# Designing a minibinder against a Deinococcus MarR-type protein

Our starting design is an 83-residue minibinder with three helices. How does it sit on its target, an HTH marR-type domain-containing protein from Deinococcus? The prediction cannot place it with any confidence.

Target: MTPEQDQFIQRMTQVFEAQGAQRILGMLLGALLIHPEGQMNAQELQESLHVSRAAVSQGCTTLEQIGFIEKIRVKGERKSYYRIRPGVWERIALQGIKKLQMFVDVADYGLQLAPNSQLADMKSFFEYWQAAYPRILAEWHSTRKQP

Starting design: SKSLRQMRFMIDFVKKMAERQKDPNKKRSLERAAESMSDQADAFEEFLKKHGGGGKKEDKHQEEAYMASFIFRLIFALNIISQ

Predicted structure:
Amino acid sequence: MTPEQDQFIQRMTQVFEAQGAQRILGMLLGALLIHPEGQMNAQELQESLHVSRAAVSQGCTTLEQIGFIEKIRVKGERKSYYRIRPGVWERIALQGIKKLQMFVDVADYGLQLAPNSQLADMKSFFEYWQAAYPRILAEWHSTRKQP
Amino acid sequence: SKSLRQMRFMIDFVKKMAERQKDPNKKRSLERAAESMSDQADAFEEFLKKHGGGGKKEDKHQEEAYMASFIFRLIFALNIISQ
């Protein structure tokens, strides 16, 4: 890793930490984003980031569970590699939109107990965004500009 | 506005989830997520002040952009809770 690549990784770490991610998650994603081939094995991550094997293992498991990265097999290599999943930002957003149903369901429960204008507003808000967000992402996708 | 009130309600929800979180890493992550969501809500509030609640089509598209960004940040916070 060059000093410029290390600085990129630190900035990615800060950005992701500001969004609520643990530091190790931003470090791993930053490394995978800046890597020329876009894929690294666990040893390369440990060495490039100066972190323990345990930190890499736990961080990569978390990122896989969220859907940020995937483990791949490279032909002729014993070790598995990690890479950022194609279309990851759209994937994370679409997966997360389904979780908004929990707020709709909780609002519905509260409304069964008594009329409540704040709960009705909450329900309408999340119902709208569950429908609207995929359309916004599709619009972005259709007008996408290459980096 | 109703949208701004809902944003503030959801920020408070994430803060309360952080208070109940036993894992210190998840607690800190949720606290930072709430801060990020608050920054977005503040930016939206400033936009609304400048544009008087938006009667124009262009203002409606910008309101959607603020809300889409906020919703994404909320989704990110919910992913932390589910880990």

All structures and binding outcomes here are computed, not measured in a laboratory. Each set of replacements is made in the binder and compared with the working design, the best one so far.

## R73E and L78A

What happens if helix 3 has a charge reversed and a leucine shortened?

Result: The design scores below the starting sequence, which we keep. Neither has a reliable placement, so contacts cannot explain the difference.

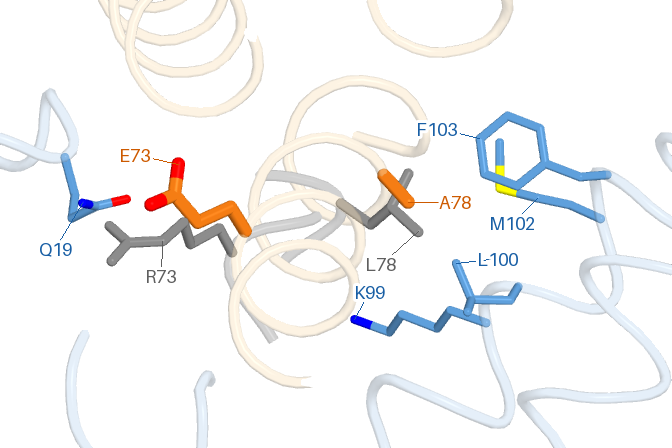
R73E and L78A near the target's Q19, K99 and F103, with old side chains in gray, new ones in orange and target residues in blue. These views use one predicted model apiece and draw its polar contacts as dashes; some don't hold up in repeat predictions, and the text doesn't count them.

## M10I

Does it matter if a flexible methionine in helix 1 becomes a branched isoleucine?

Result: Predicted affinity increases, and this becomes the working design. The binder now settles into a defined position, with I10 against the target's F125 and F126. The stiffer side chain plausibly fits these rings better.

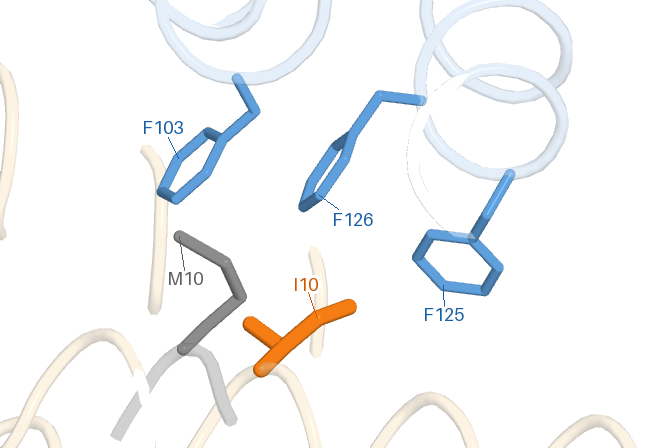
M10I with the target's F103, F125 and F126.

## R28I, E64K and L78R

What if helix 2 loses a positive charge and helix 3 gains two?

Result: The calculation strongly disfavors the combination, and we discard it. No clear placement survives. R28 had no consistent partner, but E64 touched the target's I136, and L78 lay against its K99 and M102. An arginine beside that lysine could be repelled, though we cannot separate the three replacements.

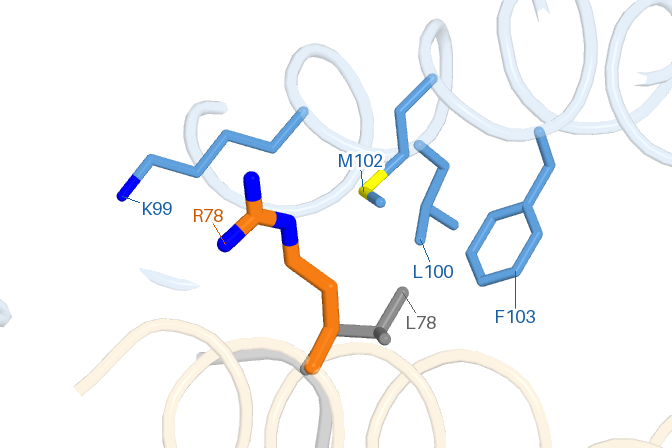
L78R with the target's K99, L100, M102 and F103.

## K2R and I71V

How does the binder fare with arginine near the start of helix 1 and a smaller branched residue in helix 3?

Result: It scores above the working design, and both replacements carry forward. Where K2 only grazed the target's D121, R2 forms a salt bridge. V71 keeps the target's F125 and W129 but loses Y133, while the binder's N79 gains a hydrogen bond to the target's Q95. The salt bridge is an appealing explanation, but neither replacement is tested alone.

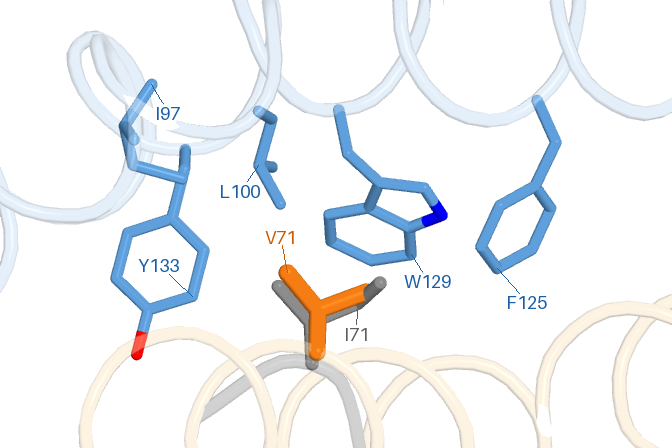
I71V with the target's F125, W129 and Y133.

## I75L

Can leucine stand in for its isomer in helix 3?

Result: Predicted affinity is lower, so I75 stays. L75 retains the target's A93, G96, I97 and L100 and adds Y133, so local contacts do not explain the drop. Elsewhere the changes are mixed, including helix 2 losing its packing against the target's Q19 and Q22.

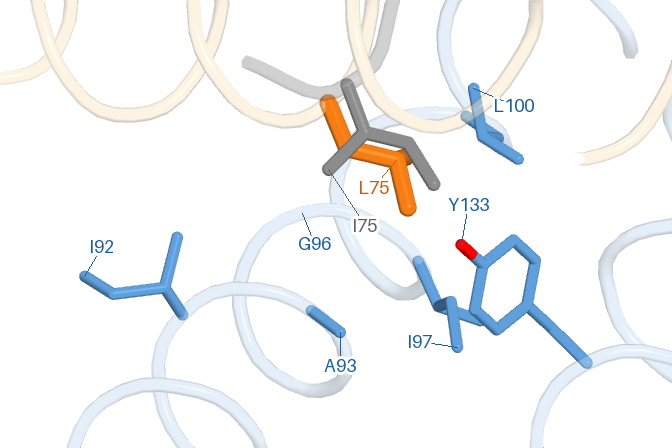
I75L with the target's A93, G96, I97, L100 and Y133.

## I10M

With R2 and V71 in place, what does restoring the original methionine do?

Result: Predicted affinity decreases sharply, and we keep I10. The binder, which had I10 against the target's F125 and F126, can no longer be placed confidently. Isoleucine wins in two backgrounds, suggesting that shape matters here as well as hydrophobicity.

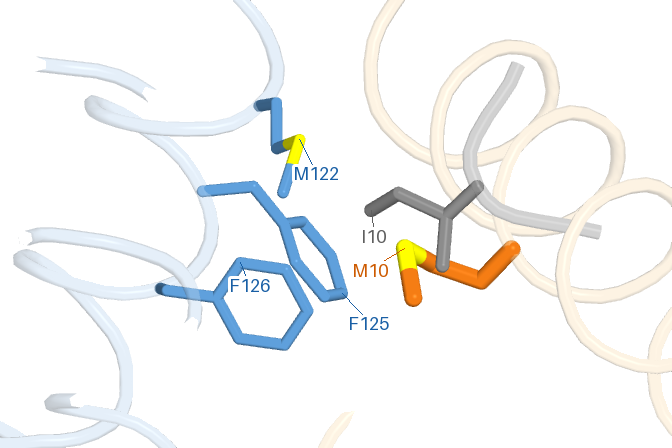
I10M with the target's M122, F125 and F126.

## F9E, A68S and N79D

What follows from introducing two acids and a hydroxyl across helices 1 and 3?

Result: The predicted effect is strongly negative, and none is kept. The binder's position becomes uncertain. F9 had covered the target's Q118, L119 and M122, A68 its W129, and N79 had hydrogen-bonded to its Q95 and I92 backbone. Burying polar groups against nonpolar surface is costly, a likely cause here, though no single replacement is isolated.

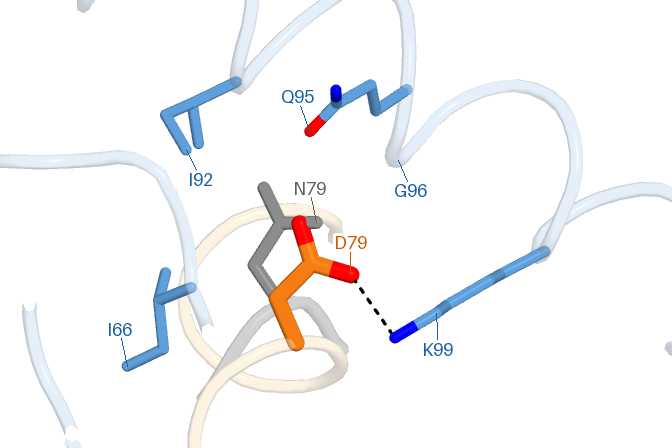
N79D with the target's I92, Q95 and K99.

## E64Y and N79V

Suppose two polar residues in helix 3 become tyrosine and valine. Which way does the prediction move?

Result: The pair is favored by the calculation and joins the working design. E64 touched the target's W129; Y64 also packs against its Y128 and hydrogen-bonds to it. V79 gives up the asparagine's hydrogen bonds but stays against the target's I92. Both seem suited to their aromatic or aliphatic neighbors, and they share the credit. The binder's R32 also gains a salt bridge to the target's E17.

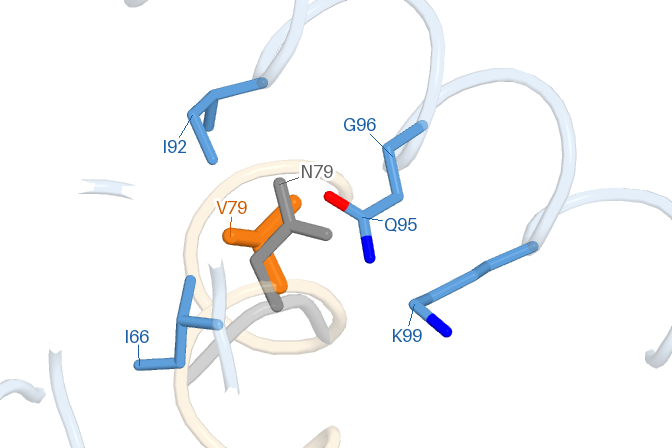
N79V with the target's I92, Q95 and G96.

## I75M

What about an unbranched side chain at binder position 75?

Result: Predicted affinity is higher, and M75 carries forward. It touches the same target residues as I75 now does: G96, I97, L100 and Y133. Nearby, the binder's V79 picks up the target's Q95. Methionine's flexibility may let it fit where branched isoleucine and leucine fit less well, although the contacts alone do not establish this.

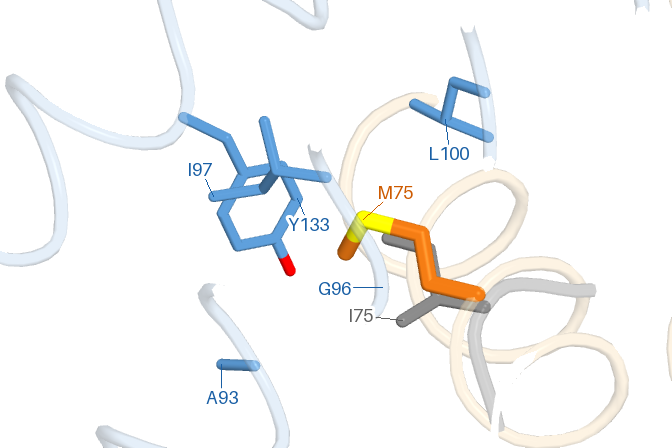
I75M with the target's G96, I97, L100 and Y133.

## L78Y and V79F

How do two aromatic rings behave near the end of helix 3?

Result: This design scores far below the working design and is dropped. We lose any dependable picture of the complex. L78 had lain against the target's K99, M102 and F103, and V79 against its I92 and Q95. One or both rings may be too bulky for these sites.

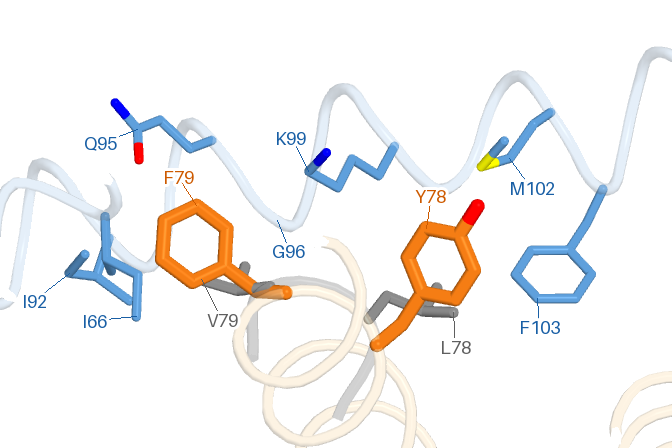
L78Y and V79F with the target's I92, Q95, K99, M102 and F103.

## Q6I, Q40N and A77V

What comes of making one replacement in each helix?

Result: The predicted effect is positive, and all three stay. Q6 only brushed the target's D121 and F125, whereas I6 packs against both. Position 40 has no lasting contact before or after, and V77 just reaches the target's Q19. Added nonpolar packing makes I6 the likeliest contributor, but that remains an inference.

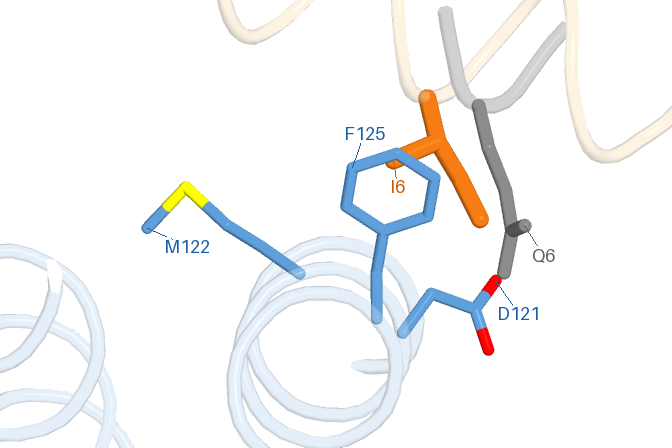
Q6I with the target's D121, M122 and F125.

## M67F, L74Y and M75H

What if three flexible residues along helix 3 all become rings?

Result: Predicted affinity is much lower, leaving the working design unchanged. The binder no longer docks convincingly. M67 had rested on the target's W129, L74 on its L100, F103 and F126, and M75 on the patch around G96. Rigid rings, two with polar groups, may crowd this largely hydrophobic surface; we cannot say which matters most.

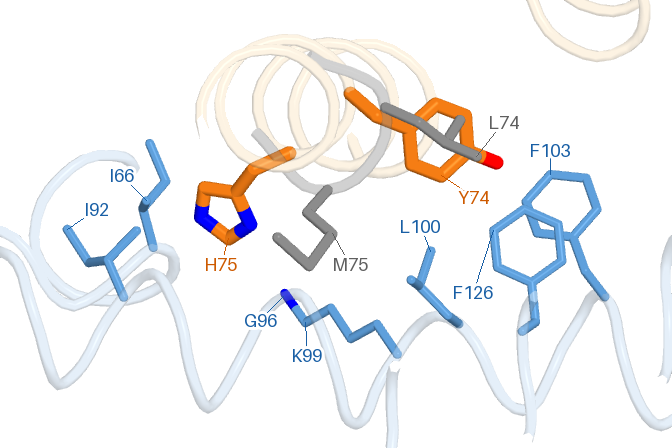
L74Y and M75H with the target's G96, L100, F103 and F126.

## Q83N

Does shortening the binder's last side chain by one carbon make a difference?

Result: The calculation disfavors it, so Q83 remains. N83 packs against the target's Q65, which Q83 scarcely reached, so the local contact offers no explanation. Meanwhile the binder's F9, F13 and M17 lose the target's L119, V106 and M102, respectively, and that loosening of helix 1 may be the cost.

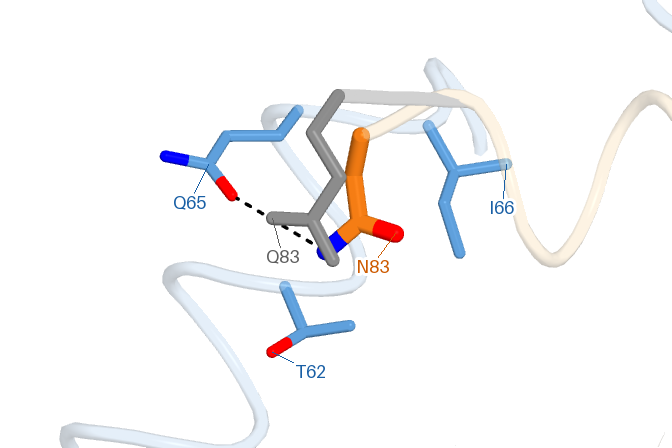
Q83N with the target's T62, Q65 and I66.

## R2N, S29N and F76L

What do two asparagines and a leucine do, spread over the three helices?

Result: Predicted affinity decreases steeply, and the set is rejected. N2 has a hydrogen bond to the target's D121 in place of the salt bridge. N29 loses serine's hydrogen bond to the target's G20 backbone. L76 barely reaches the target's Q19, where F76 covered F16, Q19 and A21. Any of these losses could contribute.

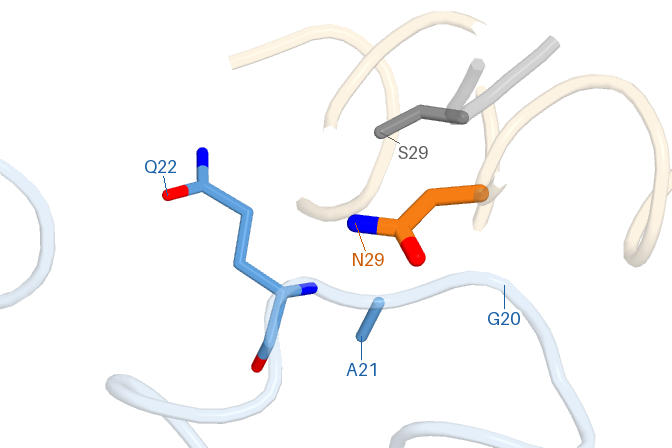
S29N with the target's G20, A21 and Q22.

## S29A, Y64A and A68M

What if two side chains shrink to alanine while an alanine grows?

Result: The design scores below the working design, which stands. A29 cannot hydrogen-bond to the target's G20. A64 loses the target's Y128 and only skims W129. M68 keeps alanine's contacts with the target's W129 and Y133 without adding a partner. The extra bulk apparently fails to offset what the two trimmed side chains supplied.

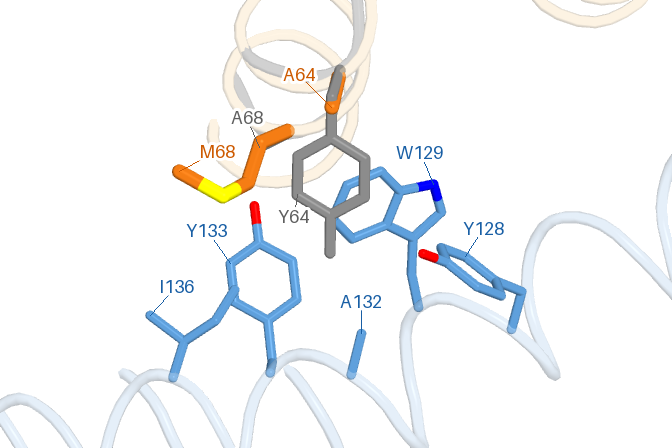
Y64A and A68M with the target's Y128, W129 and Y133.

## I81N and S82D

How does the binder respond to an amide and an acid where helix 3 meets the tail?

Result: The predicted effect is negative, and we keep neither. Yet N81 hydrogen-bonds to the target's G20 backbone, where I81 had no regular partner, and D82 adds a salt bridge to the target's K99, which S82 simply touched. The cost may lie in helix 1: F9 loses the target's Q118 and L119, and I10 loses its M122. New polar bonds do not guarantee a better design.

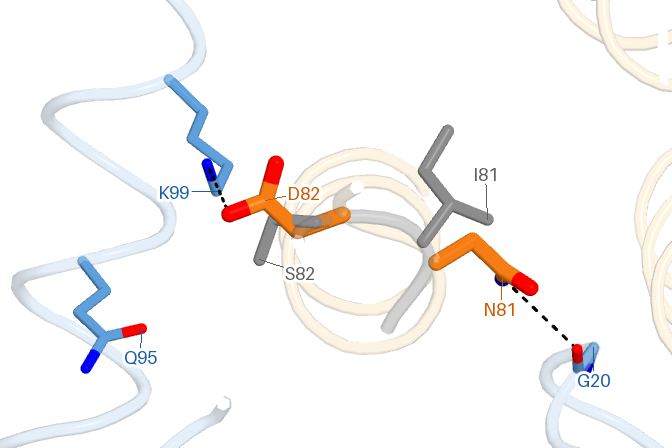
I81N and S82D with the target's G20, Q95 and K99.

## M67G and F76L

What happens when helix 3 carries glycine at 67 and leucine at 76?

Result: The pair is heavily disfavored by the calculation and is set aside. G67 has almost none of methionine's contact with the target's W129, and glycine tends to destabilize helices. L76 keeps the target's Q19 but loses F16 and A21. Both designs containing F76L fall far, which suggests the ring matters, although each includes other replacements.

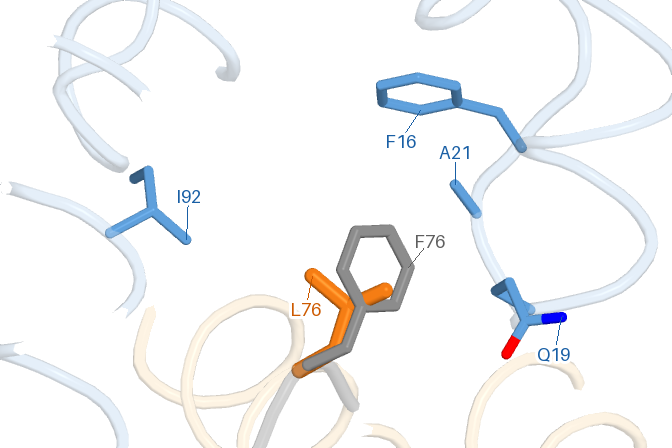
F76L with the target's F16, Q19 and A21.

## S29N

What does asparagine at position 29 of helix 2 do on its own?

Result: Predicted affinity is lower, and S29 stays. N29 touches the target's G20 and Q22 but lacks serine's hydrogen bond to the G20 backbone, and helix 1 again loses contacts at F9 and I10. A short hydroxyl seems to suit this loop. The drop is smaller than with R2N and F76L included, implying that one or both added to that loss.

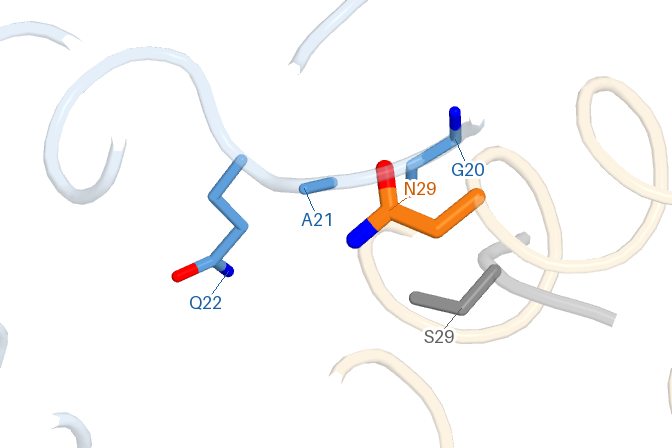
S29N with the target's G20, A21 and Q22.

## The final design

The best design overall carries K2R, Q6I, M10I, Q40N, E64Y, I71V, I75M, A77V and N79V. It scores far above the start and has a confidently predicted interface.

Final design: SRSLRIMRFIIDFVKKMAERQKDPNKKRSLERAAESMSDNADAFEEFLKKHGGGGKKEDKHQEYAYMASFVFRLMFVLVIISQ

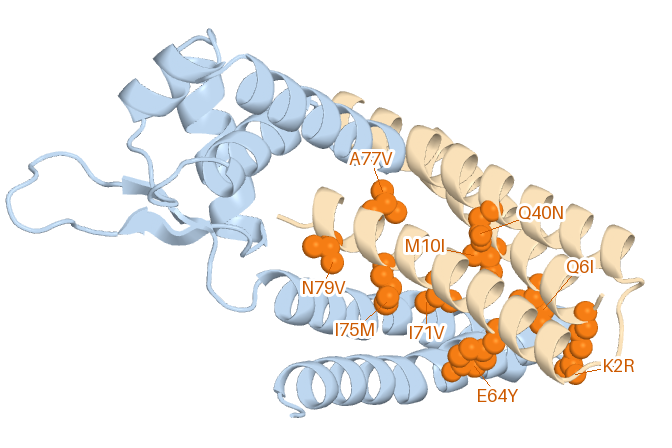
The whole final complex, with the target in pale blue, the binder in pale orange and side chains that differ from the start as orange spheres.

## What does this target want from a binder?

The predictions favor a hydrophobic core supplied by binder helices 1 and 3. On helix 1, isoleucine at 10 meets the target's M122, F125 and F126, supported by I6, F9 and F13. On helix 3, M67, V71 and L74 cover the target's aromatic patch around F103, F125 and W129, and methionine is preferred at 75, beside its G96. The favored designs keep aliphatic L78 and V79, with aromatic rings at 64, against the target's Y128, and at 76, against its F16.

Around this core, the predictions favor a few polar links: binder R2 to target D121, binder R32 to target E17, and a serine at 29 bonded to the target's G20 backbone.

They disfavor methionine at binder position 10, leucine at 75, and asparagine at 29 or 83. On the weaker evidence of combined replacements, they also argue against charges at 9, 78 and 79, rings at 67, 74, 75, 78 and 79, and smaller side chains at 64, 67 and 76. Finally, they tend to disfavor new contacts in the tail that come at the expense of helix 1.